The target is FeoA from Cyclobacteriaceae, a component of a bacterial ferrous iron uptake system. The site spans several strands, their adjoining loops and neighbouring helices, and the binder is a nanobody. All structures and binding effects described here are inferred by computation, not observed in experiments.

Target sequence: MTADQLKISHSAIIEDLIDSPLKVNLMELGFLPGKKITLQFKAPSNGPLAFLIENTLLALRKQEAALLQVKIIS

Starting nanobody: EVQLVESGGRLVRTGGSLRLSCAASGFISSITLFGWFRQAPGKEREVVAAIFLGDGWTWHADSVKGRFTISRDNAKNTVYLQMNSLKPEDTAVYYCAANTLEGPLITIRIYWGQGTQVTVSS

Structure prediction before any mutation:
Amino acid sequence: MTADQLKISHSAIIEDLIDSPLKVNLMELGFLPGKKITLQFKAPSNGPLAFLIENTLLALRKQEAALLQVKIIS
Amino acid sequence: EVQLVESGGRLVRTGGSLRLSCAASGFISSITLFGWFRQAPGKEREVVAAIFLGDGWTWHADSVKGRFTISRDNAKNTVYLQMNSLKPEDTAVYYCAANTLEGPLITIRIYWGQGTQVTVSS
């Protein structure tokens, strides 16, 4: 599944990043295979999703979050 | 390109109130999310409150819900954290952070302030 499909307060481990022009930018921000992310909250009306990664909060739009392949852990 | 300056941290008594300010300057048109974080001694930094600037939607951690309120003044490019009913466990360095999302090629950046100390005495 992809990170845009996480439920609020649920965590996942990043398995891979889908090839895209944003792949390197996402990796530089710390979205790497093996890293845990949590969907902390999400703005209403298809607004950005706020992910907690390594004790930092980063907002991604749905289309950017969909570039992260993840496996749910809780 | 974005500078964040927190202010307002000080010593207060249990049950007291305090308002923190986070003034943003520089290339501020790209900021989409402000967050308040705190880090107590020996603990990991945690997010306490956040605000999306587009629609003004706010979020608060359960540990502070009902006591802390994040707000903004767009005219001053300033975000506030109103802290009421303070407890000793709220003692921490409080940080403001801003997240940017801009452009047809998304440039995602995070900017941090230097922090302001809040100490709640019993």

Residues are numbered sequentially along each chain, not by an antibody scheme. Each mutant is compared with the parent sequence, meaning the best design up to that point.

## Mutant 1: position 52

Changing phenylalanine 52 to glutamate in CDR2 is predicted to impair binding. The parent's ring rests against target Phe41, Ala43 and Pro48, whereas the mutant cannot be placed reliably. A carboxylate probably pays too much for shedding water on this nonpolar patch, and Phe52 stays.

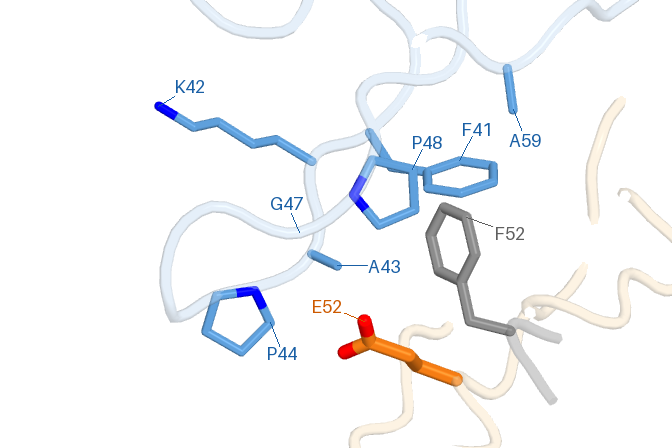
Phenylalanine 52 to glutamate near target Phe41, Ala43 and Pro48, with the old side chain gray, the new one orange and target residues blue. Dashes in these pictures mark polar contacts in a single prediction; a bond that most other predictions lack is treated as absent in the text.

## Mutant 2: position 101

Leucine 101 to arginine in CDR3 is predicted to improve binding greatly. Leucine touches target Ala59 and Arg61. Arginine keeps the Arg61 contact, hydrogen bonds to the Ala59 backbone and forms a salt bridge with target Glu64. Binder Arg45 and Asn99 also gain hydrogen bonds to the target backbone. These gains apparently outweigh the repulsion from Arg61, and this mutant becomes the parent sequence.

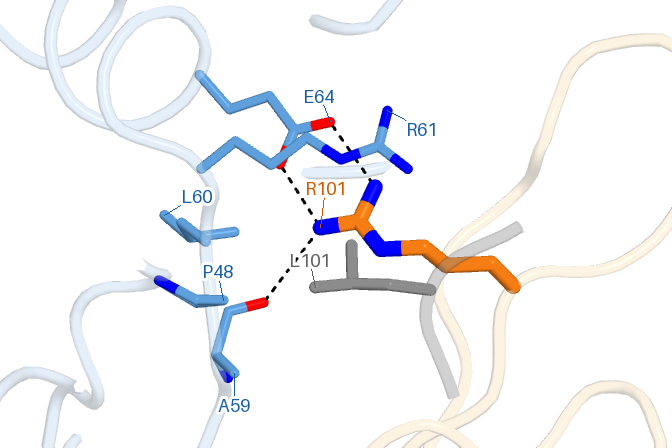
Leucine 101 to arginine, with target Ala59, Arg61 and Glu64.

## Mutant 3: position 107

Threonine 107 to tryptophan in CDR3 is predicted to be tolerated, leaving binding about the same. Threonine only grazes target Asn25, while the indole lies against both Val24 and Asn25 on a helix. Covering more surface evidently need not help, and the parent sequence stands.

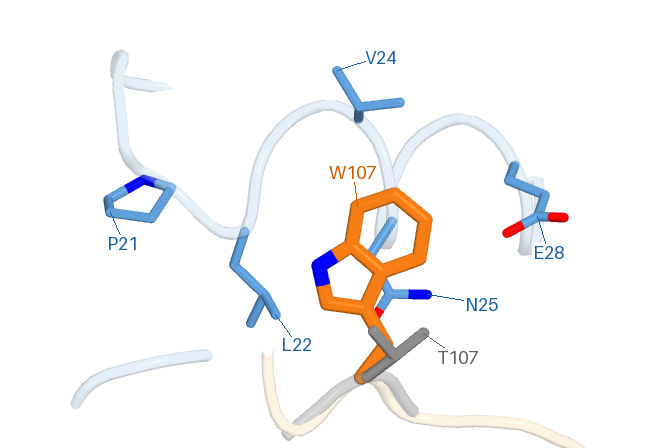
Threonine 107 to tryptophan beside target Val24 and Asn25.

## Mutant 4: positions 107 and 110

Combining threonine 107 to tryptophan with isoleucine 110 to asparagine, both in CDR3, gives a better predicted binder. Trp107 again meets target Val24 and Asn25. Ile110 touches target Thr56 and Leu58, while Asn110 keeps only Thr56 in this model, and binder Arg101 loses its backbone hydrogen bond.

Since tryptophan alone is neutral, the gain seems to require Asn110, by itself or in partnership, although the contacts do not explain why. Both changes are carried forward.

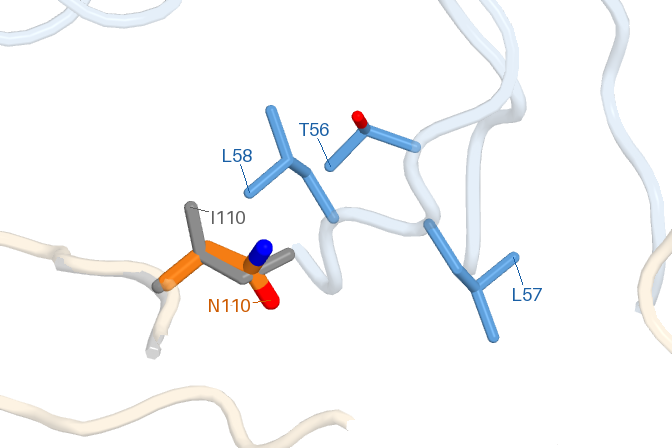
Isoleucine 110 to asparagine, with target Thr56, Leu57 and Leu58.

## Mutant 5: position 57

Tryptophan 57 to threonine in CDR2 is predicted to be advantageous. Tryptophan spreads over target Phe41, Lys42, Ala43 and Pro44; threonine reaches only Phe41 and Ala43. However, binder Phe52 gains contacts with target Lys42 and Leu49, and binder Leu33 with target Ala59. Removing bulk may let these side chains settle more closely. Thr57 joins the parent sequence.

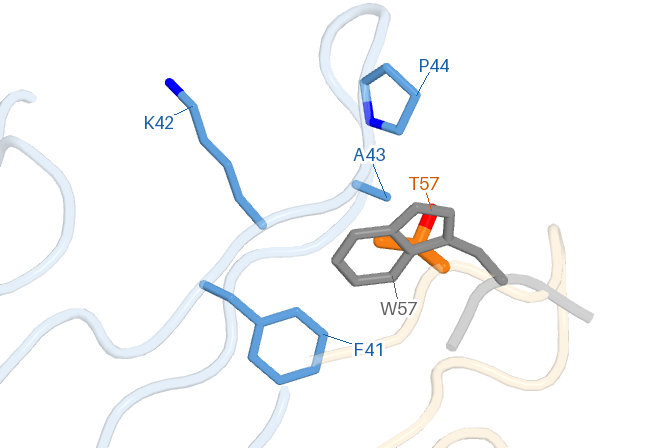
Tryptophan 57 to threonine alongside target Phe41 through Pro44.

## Mutant 6: position 108

With isoleucine 108 changed to threonine in CDR3, the nanobody is a much poorer predicted binder. Ile108 leans on target Leu29, and its backbone hydrogen bonds to target Asn25. Threonine still touches Leu29, but that bond disappears, as does the one from binder Asn99 to the target Leu57 backbone. A smaller, more polar side chain may anchor the loop less well. Ile108 is retained.

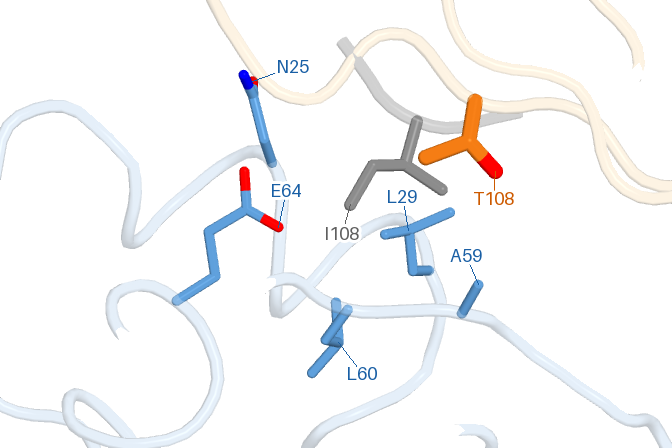
Isoleucine 108 to threonine near target Asn25 and Leu29.

## Mutant 7: position 108

Isoleucine 108 to arginine is predicted to be severely damaging. Arginine keeps the contact with target Leu29 and adds a salt bridge to Glu64, yet the same hydrogen bonds to Asn25 and Leu57 are lost. An ion pair seemingly cannot replace the hydrophobic fit of isoleucine, and the change is dropped.

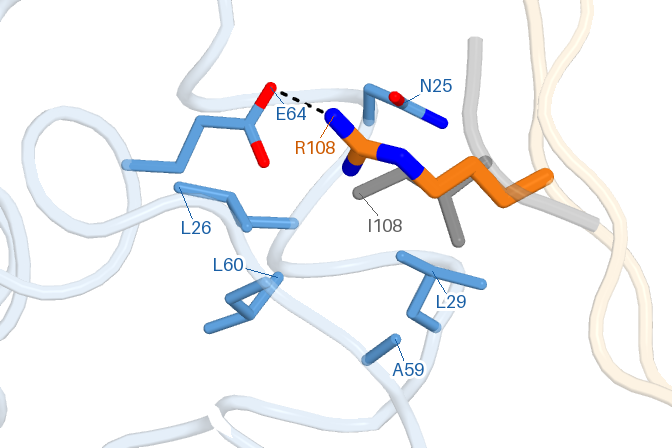
Isoleucine 108 to arginine, with target Asn25, Leu29 and Glu64.

## Mutant 8: positions 33 and 58

Leucine 33 to lysine in CDR1, together with threonine 58 to serine in CDR2, is predicted to impair binding greatly. In the parent, Leu33 sits against target Leu57 and Ala59, while Thr58 merely brushes target Phe41. No dependable complex emerges for the mutant. Burying lysine's charge is the likelier cause, though the changes are not tested separately. Neither is kept.

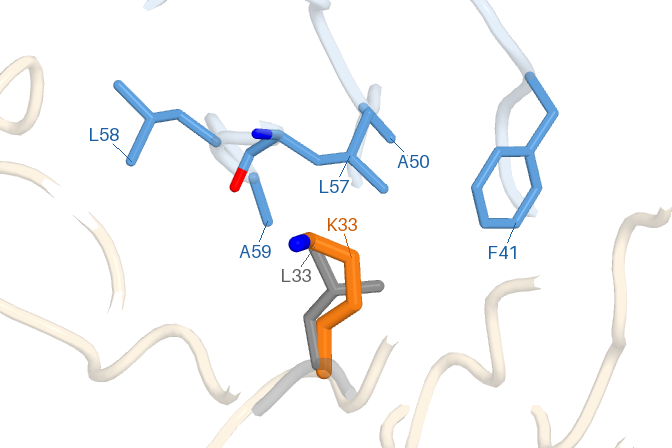
Leucine 33 to lysine, overlaid on the parent's pose, near target Phe41, Leu57 and Ala59.

## Mutant 9: positions 107 and 108

Tryptophan 107 to lysine plus isoleucine 108 to arginine yields a far poorer predicted binder. Lys107 gives up tryptophan's contacts with target Val24 and Asn25 and finds no lasting partner. Arg108 hardly reaches target Leu29 and lacks the backbone bond to Asn25. Arginine alone already carries a large predicted penalty, so lysine's share is unclear. The parent sequence is unchanged.

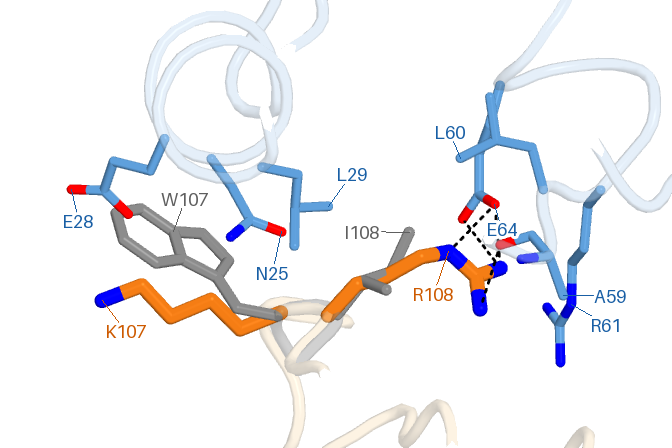
Tryptophan 107 to lysine and isoleucine 108 to arginine, with target Asn25, Glu28, Leu29 and Glu64.

## Mutant 10: positions 33 and 101

Pairing leucine 33 to methionine with arginine 101 to lysine is predicted to be highly damaging. The parent uses these positions to contact target Leu57 and Ala59 and to pair with Glu64; the mutant's placement is uncertain. Although both changes look conservative, methionine lacks leucine's branching and lysine lacks arginine's broad guanidinium group. Either could be responsible, and both are set aside.

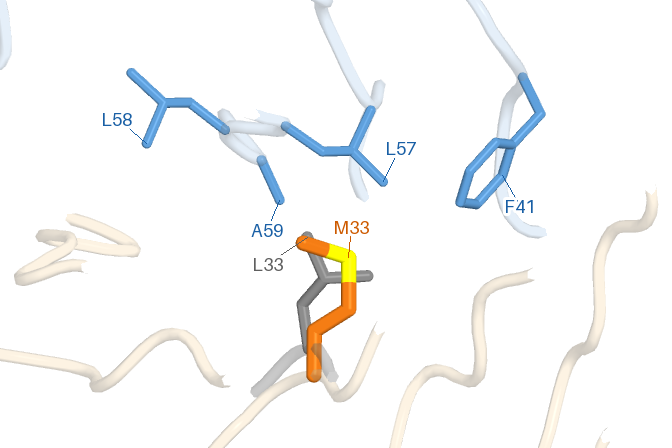
Leucine 33 to methionine beside target Phe41, Leu57 and Ala59.

## Mutant 11: position 108

Isoleucine 108 to lysine is predicted to impair binding sharply. Lysine still touches target Leu29 and adds a hydrogen bond to the Ala59 backbone. However, CDR3 loses its bonds to target Asn25 and Leu57, along with the contacts of Trp107 with target Val24 and Asn110 with target Leu58. The disturbance appears to spread along the loop, and isoleucine stays.

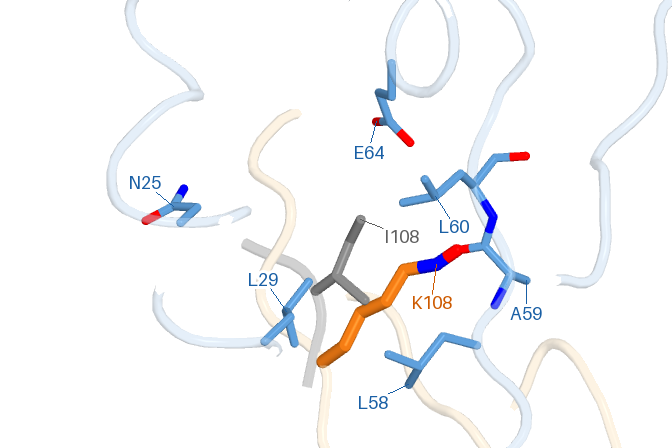
Isoleucine 108 to lysine near target Asn25, Leu29 and Ala59.

## Mutant 12: position 99

Asparagine 99 to histidine in CDR3 makes a much poorer predicted binder. Asparagine lies against target Leu58 and hydrogen bonds to the backbone on either side, at Leu57 and Ala59. Histidine touches Leu58 and Ala59 but bonds only to Ala59. Its ring probably cannot match the amide's geometry along the strand, and a regained backbone bond from binder Arg101 does not compensate. Asn99 remains.

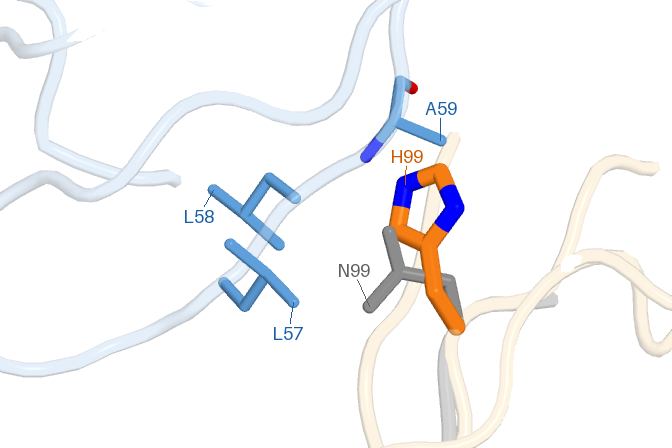
Asparagine 99 to histidine along target Leu57, Leu58 and Ala59.

## Mutant 13: positions 59 and 108

Tryptophan 59 to phenylalanine in CDR2, combined with isoleucine 108 to arginine, is predicted to be very damaging. Phe59 preserves the contacts with target Gln40 and Phe41. Arg108 looks well connected, bonding to target Asn25, touching Leu29 and Leu60 and pairing with Glu64, but binder Asn99 again loses its bond to target Leu57. Arginine could account for the whole result, leaving phenylalanine's effect unresolved. Neither change is adopted.

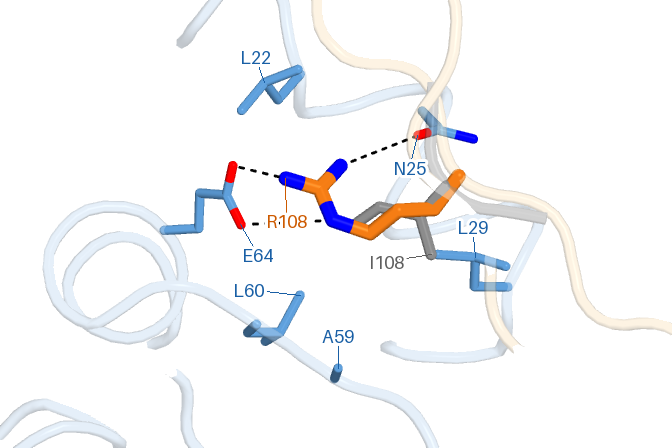
Isoleucine 108 to arginine among target Asn25, Leu29, Leu60 and Glu64.

## Mutant 14: position 55

Aspartate 55 to serine in CDR2 is predicted to be roughly neutral. Both side chains only skim target Ala43 and Pro44, although binder Thr57 loses touch with Ala43 in the mutant. This peripheral position seems to contribute little, and the parent keeps Asp55.

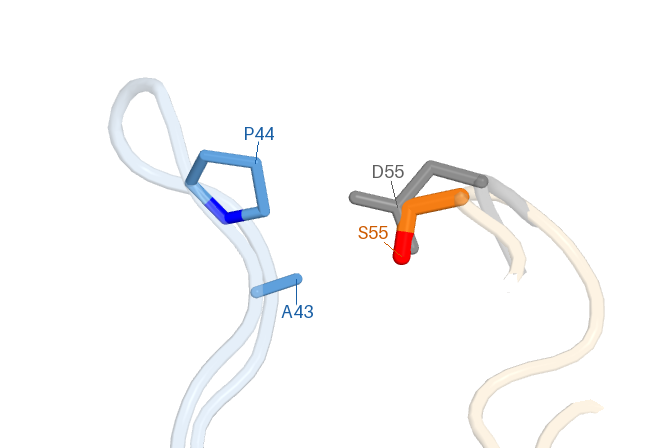
Aspartate 55 to serine near target Ala43 and Pro44.

## Mutant 15: position 50

Alanine 50 to leucine in CDR2 is predicted to impair binding severely. Alanine's methyl group already meets target Phe41, and the leucine mutant has no trustworthy bound arrangement. There is probably no room for a larger side chain, even a hydrophobic one, so Ala50 stays.

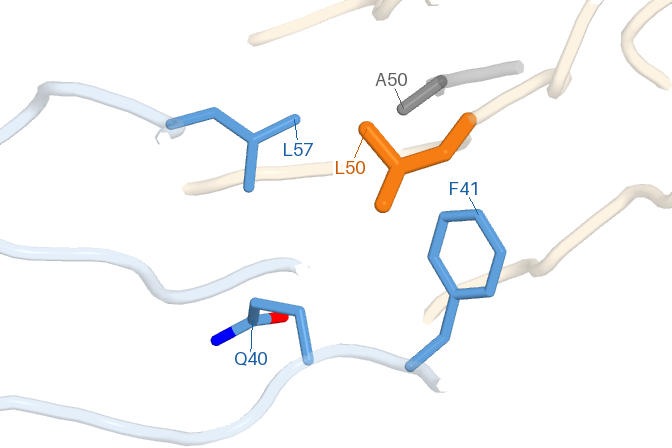
Alanine 50 to leucine, with target Gln40, Phe41 and Leu57.

## Mutant 16: position 101

Arginine 101 to phenylalanine gives a poorer predicted binder and is not kept. The ring contacts target Ala59, Leu60 and Arg61 and removes the repulsion between like charges, but it forfeits the Glu64 salt bridge. Leucine also trails arginine here, suggesting that the ion pair is worth more than nonpolar contact.

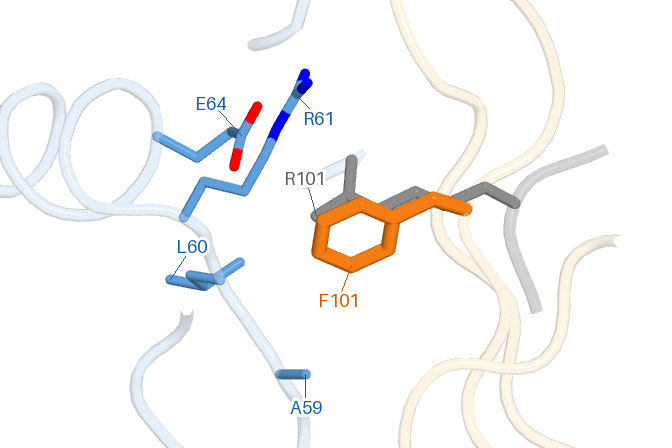
Arginine 101 to phenylalanine near target Ala59, Leu60, Arg61 and Glu64.

## What the target wants

The best design, a far better predicted binder than the start, carries tryptophan 57 to threonine, leucine 101 to arginine, threonine 107 to tryptophan and isoleucine 110 to asparagine.

Its sequence: EVQLVESGGRLVRTGGSLRLSCAASGFISSITLFGWFRQAPGKEREVVAAIFLGDGTTWHADSVKGRFTISRDNAKNTVYLQMNSLKPEDTAVYYCAANTREGPLIWIRNYWGQGTQVTVSS

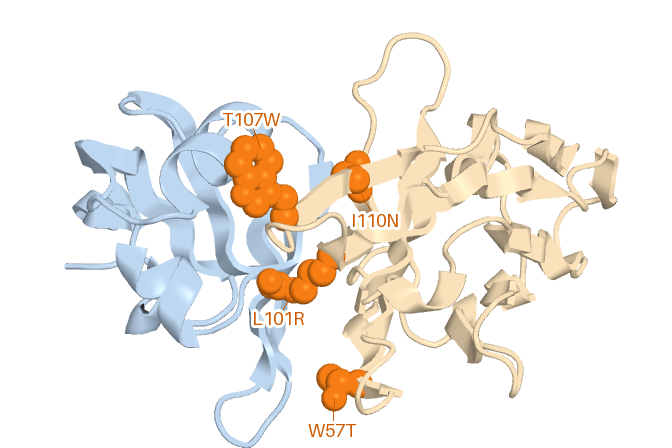
The whole final complex, with the target pale blue, the binder pale orange and side chains that differ from the start as orange spheres.

Over the nonpolar surface around target Phe41 and Leu57, the predictions favor closely fitted hydrophobic residues on the binder: a small Ala50, an aromatic Phe52 and probably a branched Leu33. Nearby, compact threonine is preferred to tryptophan at 57.

In CDR3, they favor the amide of Asn99 for bonding to the target strand's backbone, Arg101 for pairing with target Glu64, and hydrophobic Ile108 against target Leu29. Trp107 and Asn110 are favored together.

The predictions argue against negative charge at 52, bulk at 50, histidine at 99, nonpolar residues at 101, and polar or positively charged residues at 108, even when these offer a new salt bridge.